# Fitting a minibinder to a GGDEF domain-containing protein

The site on this GGDEF domain-containing protein from Propionibacteriales poses a mixed chemical problem. Helical leucines and valines lie among charged side chains and beside a strand, so a binder must cover greasy surface without leaving polar groups stranded.

Target: MGLFTTPLRPRKSTLTTRDDGQEMRERLRFPARFEAVGEALVAGSRVHAACAVVGRELARDGVDLSEALDSLRSTFAQALGSEPDFASTEAMSVAWSDETLGYLHQVSCENPLTGLATLAHLRARLAELQRGAEQSGTPAAEGHALVVLDLPALEWERDPAQGERQISRALVMARIADRARLVFPGEESIGEATPSRLLVLAPRTDDLGLRVVVLRDLIADTASPGGAVRVWIEGLPSSHAATAALLDELART

Starting binder: SLEEIMARIIAIFERTGGRNFTEEDRAELRRLQREYAEEAGLLDEDGNPIFYVDPNGPYFIEIR

Modelled complex:
Amino acid sequence: MGLFTTPLRPRKSTLTTRDDGQEMRERLRFPARFEAVGEALVAGSRVHAACAVVGRELARDGVDLSEALDSLRSTFAQALGSEPDFASTEAMSVAWSDETLGYLHQVSCENPLTGLATLAHLRARLAELQRGAEQSGTPAAEGHALVVLDLPALEWERDPAQGERQISRALVMARIADRARLVFPGEESIGEATPSRLLVLAPRTDDLGLRVVVLRDLIADTASPGGAVRVWIEGLPSSHAATAALLDELART
Amino acid sequence: SLEEIMARIIAIFERTGGRNFTEEDRAELRRLQREYAEEAGLLDEDGNPIFYVDPNGPYFIEIR
């Protein structure tokens, strides 16, 4: 976002017009979202905090850093007649970068339509468990297992002329994911290995078998009529390589 | 019936959010789990529910 838009109305800065009592005119001169920065500059306090706030807001809006810096420069020019100092520029830029990287990280960890973990995230979780097992001297298989759920014939015939079938599959999977989170609400990672196969990385508690049966029953009515949900539990192999191979095998259709 | 037993189990999960079980809830879940296994014919020779948990490999829980 680069420029002020009309209809900003600069006023004469005489005391005889202070009956209007309006300091708002100066905020209207600043680029969109930079009003707080402009106010902080005039007040001489909390400038870096205001810069950080606007940096996060612009990142959420998808404004690139170059445009954000242009707007910061314009704000300083209007408020102080000067270029931004390094600390102010740094505060905005770091906040923008942190917000952007946080969003990118979140998107790589889960499917945004269903909330299910991605296969890549499941690999990272399994590698983390194997490292913990090496540190503790206790095999990962003693503490955790993979619950595998094969969904029946959720294959919606793809009509190239219609995208509605893909949307319907996503909604079904989102509902299944919600049920999985009810049954496995704790530290478990619940992810999609294939469009028709879910994985739950679950601790081996005394009630794991019960939870698996409950989940199968909860999702049976969401699957196609007459289709059976097949469920089983995979034990974790003892090595990183074997664990990665198991995950690759479970992810094949 | 199996459907009635499962509905009672699910009600406990829905009330508790699946994680804040009291000792009474745990006792009830153990009882319902046994009733389910008895009704389904899934008990071993020692009277324990048949869930095949193989710590060294894959196993099935097959429910029809």
């Amino acid at each position: 976002m680069g420029l002020f838009t009309t209809p900003l109305r600069p006023r004469k800065s005489t005391l005889t017009t202070r009956d209007d009592g309006q300091e708002m005119r100066e905020r209207l001169r600043f680029p969109a979202r930079f009003e707080a920065v402009g106010e902080a500059l005039v007040a001489g306090s909390r400038v870096h905090a205001a810069c950080a706030v606007v940096g996060r807001e612009l990142a959420r809006d998808g404004v690139d850093l170059s445009e954000a810096l242009d707007s910061l420069r314009s704000t300083f020019a209007q408020a102080l007649g000067s270029e931004p100092d390094f600390a102010s520029t740094e505060a905005m830029s770091v906040a923008w970068s942190d917000e952007t990287l946080g969003y990118l990280h979140q998107v790589s960890c889960e499917n945004p339509l269903t909330g299910l973990a991605t296969l890549a995230h499941l690999r990272a979780r399994l590698a983390e468990l194997q490292r913990g097992a090496e540190q503790s001297g206790t095999p990962a298989a003693e503490g955790h297992a993979l619950v595998v759920l094969d969904l029946p014939a959720l294959e919606w015939e793809r009509d190239p002329a219609q995208g509605e079938r893909q949307i319907s599959r996503a909604l079904v999977m989102a509902r299944i994911a919600d049920r999985a989170r009810l049954v496995f609400p704790g530290e478990e990672s619940i992810g999609e290995a294939t469009p028709s196969r879910l994985l739950v990385l679950a601790p081996r508690t005394d009630d794991l078998g019960l939870r698996v049966v409950v989940l199968r029953d909860l999702i049976a009515d969401t699957a196609s009529p007459g289709g059976a949900v097949r469920v089983w539990i995979e034990g974790l192999p003892s090595s990183h390589a074997a664990t990665a191979a198991l995950l690759d095998e479970l992810a094949r259709t | 019936s199996l459907e009635e037993i499962m509905a009672r189990i699910i009600a406990i999960f829905e009330r508790t959010g699946g994680r804040n079980f009291t000792e009474e809830d745990r006792a009830e879940l153990r009882r319902l789990q046994r009733e389910y296994a008895e009704e389904a014919g899934l008990l071993d020779e020692d009277g324990n529910p048949i869930f095949y948990v193989d710590p060294n490999g894959p196993y099935f829980i097959e429910i029809r």

All structures and outcomes here come from computation, not measurement. Residues numbered 1 to 64 belong to the binder, and higher numbers to the target.

The starting design is the first lead. Its two helices rest against the target helix bearing Leu210, Val213 and Val214, while its tail reaches the strand bearing Trp232 and Ile233.

## Round 1: tyrosine in place of Asp54, lysine in place of Pro58, phenylalanine in place of Tyr59

Should these loop substitutions boost binding?

Result: No, expect about the same binding, so the lead stays. Position 59 trades its backbone hydrogen bond and packing with target Ile233 for packing against Val213, which may compensate. Tyr54 only grazes the target, and Lys58 loses proline's faint contacts.

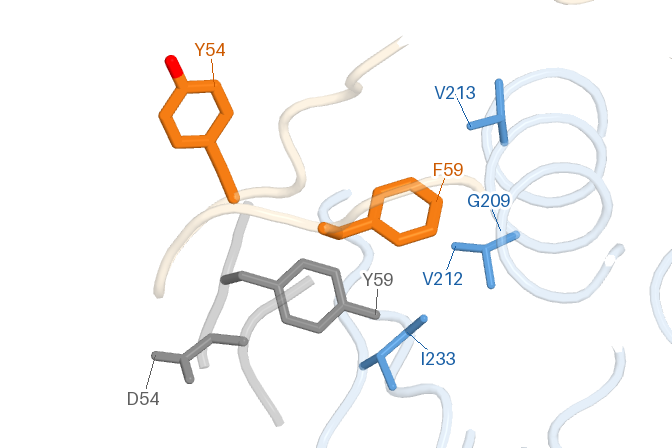
Phe59 and Tyr54 (orange) appear with the overlaid old side chains (gray) and target Val212, Val213 and Ile233 (blue). Only one of the repeated predictions is pictured each time, with dashes for its possible hydrogen bonds; the text counts only contacts that most of the models share.

## Round 2: leucine in place of Glu14, asparagine in place of Gln33

Does this pair give the target a stronger partner?

Result: No, a weaker one is predicted. In the current lead, Glu14 in the first helix brushes target Leu182, and Gln33 in the second rests on Leu210. Shorter asparagine may not reach as far, but the variant cannot be placed reliably.

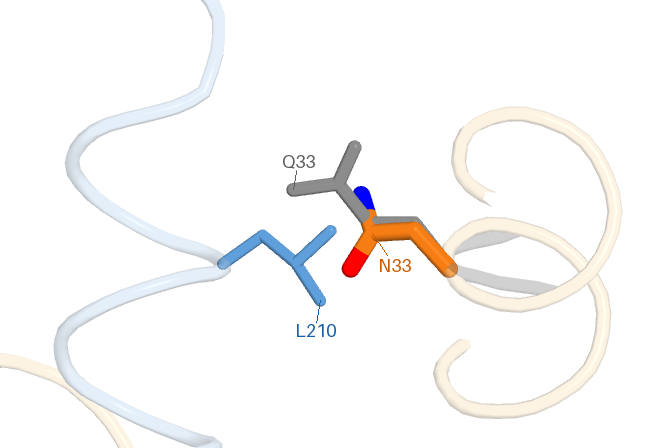
Asparagine in place of Gln33 is shown with target Leu210.

## Round 3: methionine in place of Ile10, phenylalanine in place of Leu29, tyrosine in place of Gln33

Which binds more strongly, this variant or the current lead?

Result: The lead, by a large predicted margin. Its Ile10 meets target Leu218, while Leu29 and Gln33 share Leu210. Aromatic rings might crowd that shared spot, though no dependable model shows this.

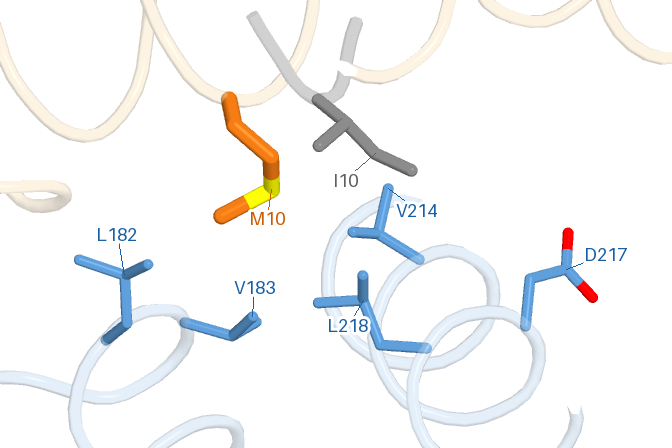
Methionine in place of Ile10 is shown with target Val214 and Leu218.

## Round 4: leucine in place of Phe13, tyrosine in place of Leu29, threonine in place of Ile61

Is a boost in binding likely?

Result: No, expect a decline. Phe13 covers target Val183, Arg211 and Val214, Leu29 meets Leu210, and the strand residue Ile61 meets Val212. Hydroxyls at 29 and 61 may suit those nonpolar partners poorly, but the new arrangement is uncertain.

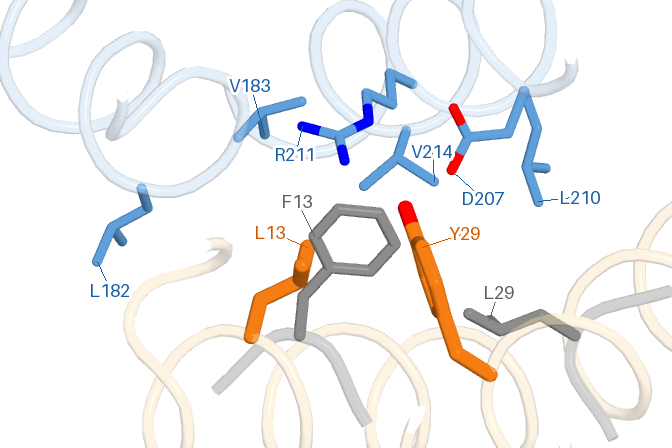
The new Leu13 and Tyr29 appear with target Val183, Leu210, Arg211 and Val214.

## Round 5: glutamine in place of Arg19, alanine in place of Leu29, methionine in place of Phe60

Does the target gain a stronger partner here?

Result: No, a weaker one is computed, with no trustworthy placement. In the lead's loops, Arg19 hydrogen-bonds to the backbone of target Pro185, and Phe60 lies against Trp232. Losing that aromatic pairing could matter, as could alanine's shorter reach toward Leu210.

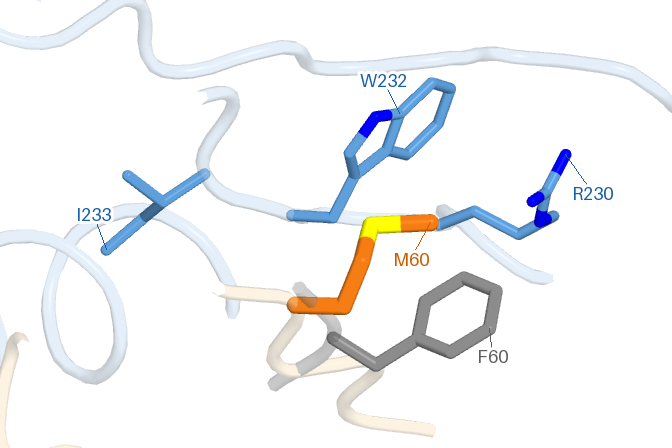
Methionine in place of Phe60 is shown with target Arg230, Trp232 and Ile233.

## Round 6: valine in place of Phe21, threonine in place of both Tyr59 and Ile63

How does this variant rank against the current lead?

Result: The lead is predicted to bind more strongly. Its Phe21 skims target Asp207 and Arg211, Tyr59 holds Ile233, and Ile63 leans on Val213 and Arg216. All the replacements are smaller and may bury less surface, although their contacts are unresolved.

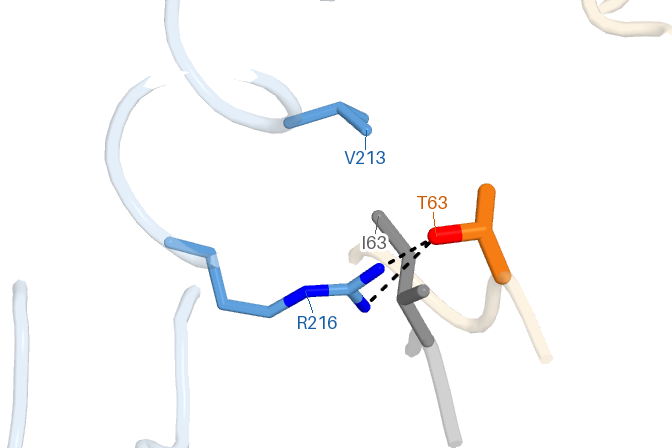
Threonine in place of Ile63 is shown with target Val213 and Arg216.

## Round 7: phenylalanine in place of both Tyr36 and Tyr59, lysine in place of Asp54

Should these substitutions strengthen binding?

Result: No, expect a decline. In the lead, Tyr36 in the second helix meets target Val213, Tyr59 meets Ile233, and Asp54 lies near Arg204. Lysine might repel that arginine, but the variant's geometry is too uncertain to tell.

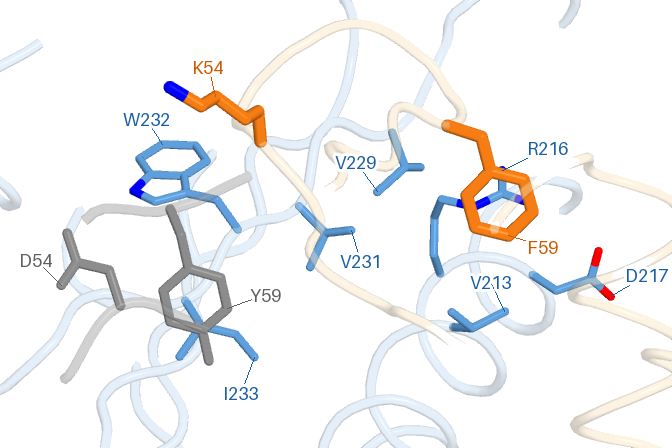
Phe59 and Lys54 are overlaid on the lead's pose, with target Val213, Arg216, Trp232 and Ile233.

## Round 8: tryptophan in place of Phe13, lysine in place of Arg19, phenylalanine in place of Tyr59, isoleucine in place of Phe60

Do these substitutions make a stronger partner?

Result: No, a weaker one is predicted, without a clear binding arrangement. The original residues touch target Val183, Pro185, Ile233 and Trp232, respectively. Each replacement is chemically similar, so shape may be the problem, perhaps tryptophan's bulk or the missing ring at 60.

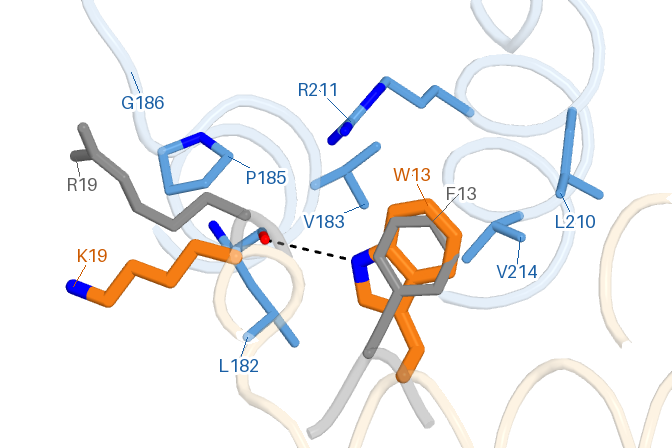
The new Trp13 and Lys19 appear with target Val183, Pro185 and Arg211.

## Round 9: isoleucine in place of Tyr36, proline in place of Ile63

Which holds the target more tightly, variant or lead?

Result: The lead is expected to. Both original residues press on target Val213. Proline lacks a backbone NH and may distort the binder's strand, though the variant has no reliable fit to inspect.

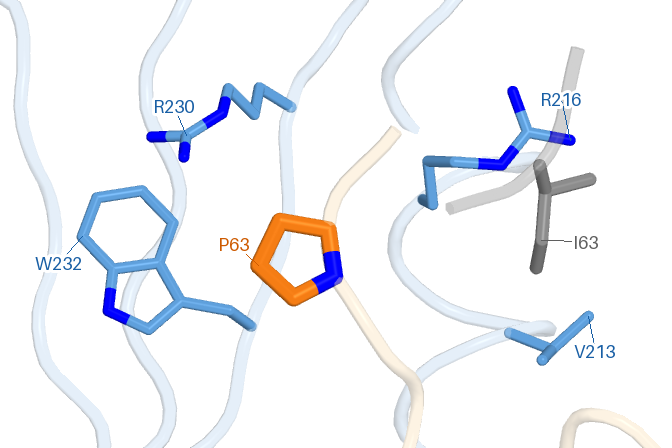
Proline in place of Ile63 is overlaid on the lead's pose, with target Val213 and Arg216.

## Round 10: leucine in place of Ile9, isoleucine in place of Phe13, methionine in place of Glu14, tryptophan in place of Arg19

Should this set boost binding?

Result: No, expect a steep decline. It alters the helix face meeting target Leu210, Val183 and Leu182, and removes the arginine that bonds to Pro185. The new contacts are unknown, so the cause stays open.

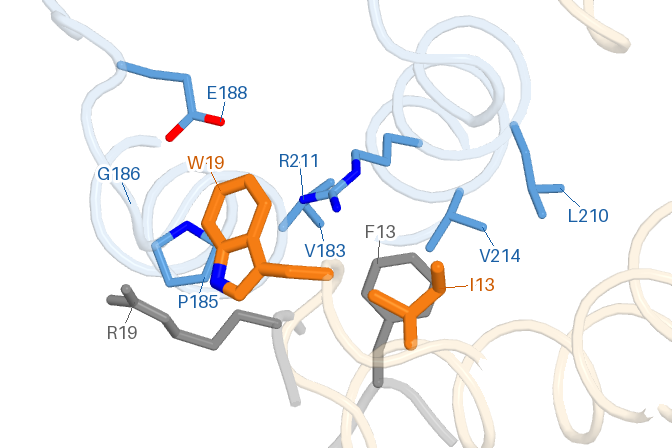
The new Ile13 and Trp19 appear with target Val183, Pro185 and Arg211.

## Round 11: asparagine in place of Arg19, phenylalanine in place of Tyr59

Is this a stronger partner for the target?

Result: No, a roughly equivalent one is predicted, and the starting design remains the lead. Asn19 still rests on target Pro185 without the hydrogen bond, while Phe59 lets go of Ile233. Neither lost interaction seems essential.

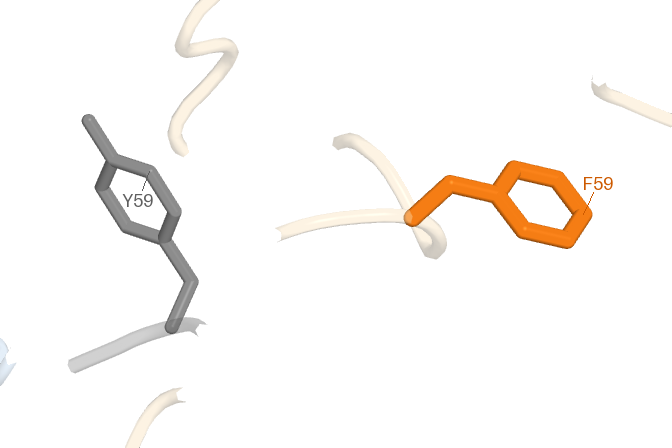
Phenylalanine in place of Tyr59 is shown with the earlier binder overlaid and no target residue near enough to draw.

## Round 12: glutamine in place of Glu14, leucine in place of both Ile50 and Gly57, phenylalanine in place of Tyr52

How does this variant rank against the current lead?

Result: The variant is predicted to bind far more strongly and becomes the lead. Where Glu14 only brushes target Leu182, Gln14 nestles against it and hydrogen-bonds to its backbone, plausibly because an amide can donate a hydrogen that a carboxylate lacks.

Among the previously disengaged loop positions, the Leu57 backbone bonds to target Arg204, Phe52 grazes Asp206, and Leu50 stays clear. Elsewhere, Arg19 swaps packing on Pro185 for a salt bridge with Glu187, Ile10 gains Val214, and Tyr36 takes over from Leu29 on Leu210. No single substitution can claim the gain.

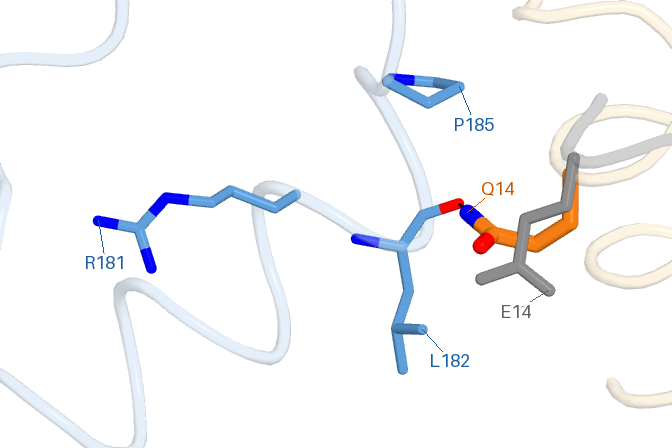
Glutamine in place of Glu14 is shown with the earlier binder overlaid and target Arg181, Leu182 and Pro185.

## Round 13: leucine in place of Phe13, tyrosine in place of Phe21

Should this pair boost binding?

Result: Yes, a boost is predicted, and both carry forward. Leu13 keeps phenylalanine's contacts with target Val183, Pro185 and Arg211. The loop residue Tyr21 turns a glancing contact with Asp207 into packing and a hydrogen bond, and Gln14 gains a bond to the Arg181 backbone. The added hydroxyl is a plausible cause, though not isolated. Leu13 also appears in round 4, so that loss may reflect its companions or the different lead.

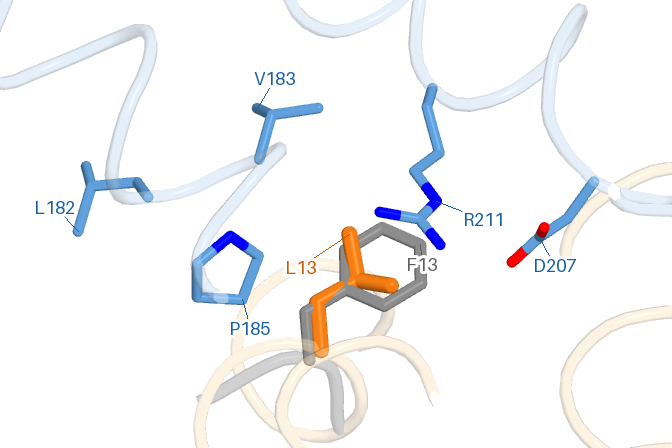
Leucine in place of Phe13 is shown with target Val183, Pro185 and Arg211.

## Round 14: aspartate in place of Leu13, histidine in place of Tyr36, arginine in place of Val53, tyrosine in place of Asp54

Does the target gain a stronger partner?

Result: No, a far weaker one is predicted, with no settled placement. In the lead, Tyr36 covers target Leu210, Val213 and Val214 and bonds to Asp217. Val53 skims Arg204, which bonds to the Asp54 backbone. Disturbing these contacts could be costly, as could burying aspartate's charge beside Val183.

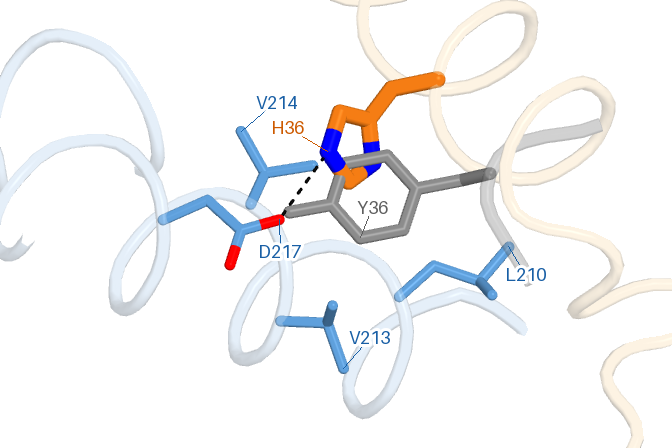
Histidine in place of Tyr36 is shown with target Leu210, Val213, Val214 and Asp217.

## Round 15: valine in place of Tyr36, tyrosine in place of Leu57, leucine in place of Tyr59

Which binds more strongly, variant or lead?

Result: The lead, by a wide computed margin. Val36 keeps only target Leu210, losing Val213, Val214 and Asp217, while positions 57 and 59 remain marginal. The missing ring is the likeliest cause, though first-helix contacts also shift.

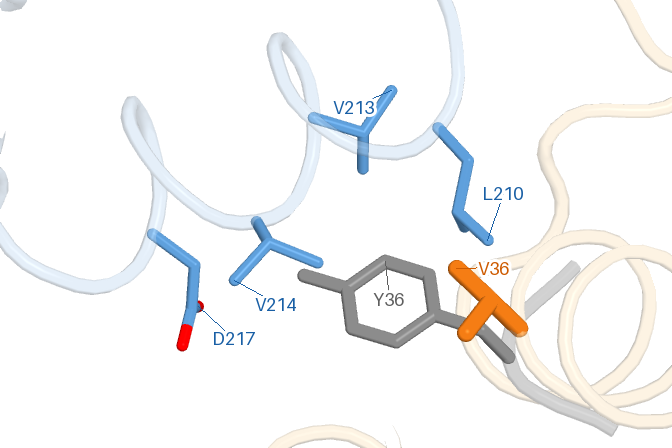
Valine in place of Tyr36 is shown with target Leu210, Val213, Val214 and Asp217.

## Round 16: phenylalanine in place of Tyr36, valine in place of Ile61

Should these substitutions improve binding?

Result: No, expect little change, so the lead stays. Phe36 loses the bond to target Asp217 but still covers Leu210, Val213 and Val214. Val61, like isoleucine, only skims the target strand. Together with round 15, this suggests that the ring matters more than its hydroxyl.

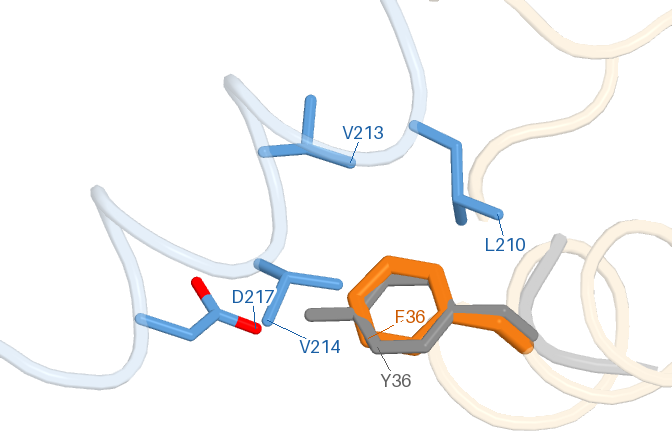
Phenylalanine in place of Tyr36 is shown with target Leu210, Val213, Val214 and Asp217.

## Round 17: asparagine in place of Met6, valine in place of Ile9, lysine in place of Tyr59

Does this set give the target a stronger partner?

Result: Yes, a stronger one is predicted, and it becomes the lead. In the first helix, Asn6 keeps methionine's contact with target Val214 and adds a hydrogen bond to Asp217, while Val9 touches Val214 as well as Leu210. Lys59 remains peripheral. These gains may outweigh the contacts lost between Ile10 and Leu182, Gln14 and Arg181, and Tyr36 and Val214.

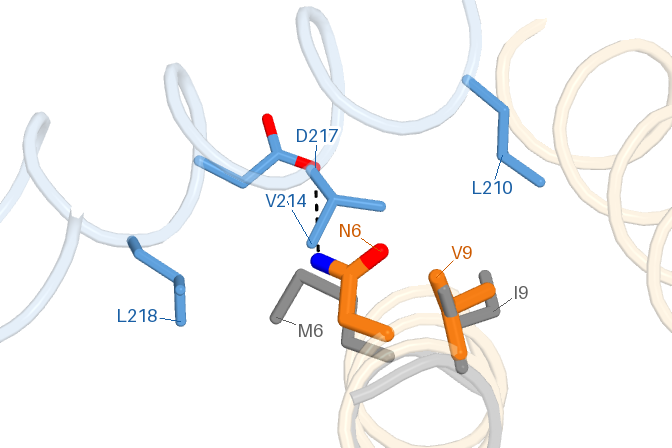
The new Asn6 and Val9 appear with target Leu210, Val214 and Asp217.

## What this target wants

The best design combines rounds 12, 13 and 17, and is predicted to bind far more strongly than the start, with a confidently modelled interface.

Final binder: SLEEINARVIAILQRTGGRNYTEEDRAELRRLQREYAEEAGLLDEDGNPLFFVDPNLPKFIEIR

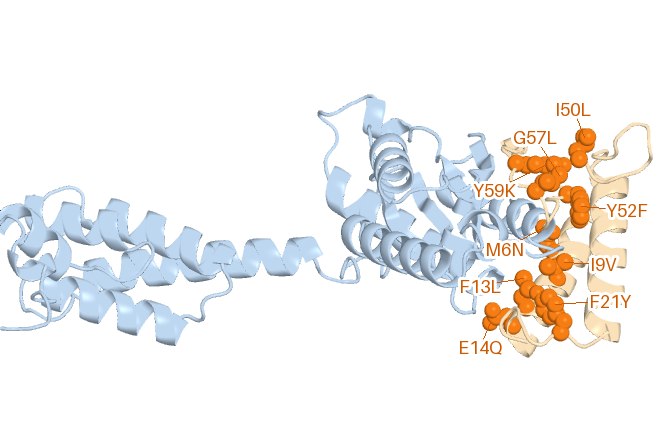
The whole complex shows the target in pale blue, the binder in pale orange and the substituted side chains as orange spheres.

The predictions favor a nonpolar center: aliphatic Val9, Ile10 and Leu13 over target Leu210, Val214, Leu218 and Val183, with aromatic rings at 36 and 51 over Leu210 and Val213.

Around it, they favor matched polar side chains: Asn6 with target Asp217, Gln14 with the Leu182 backbone, Arg19 with Glu187, and Tyr21 with Asp207 and Arg211. The binder's backbone bonds to Arg204 at 54 and 57, and pairs with the target strand at 61 and 63, while Phe60 lies against Trp232.

They disfavor designs with a small side chain at 36, a charge at 13, added bulk at 29 and 33, or proline in the strand, although each warning comes from substitutions made in combination.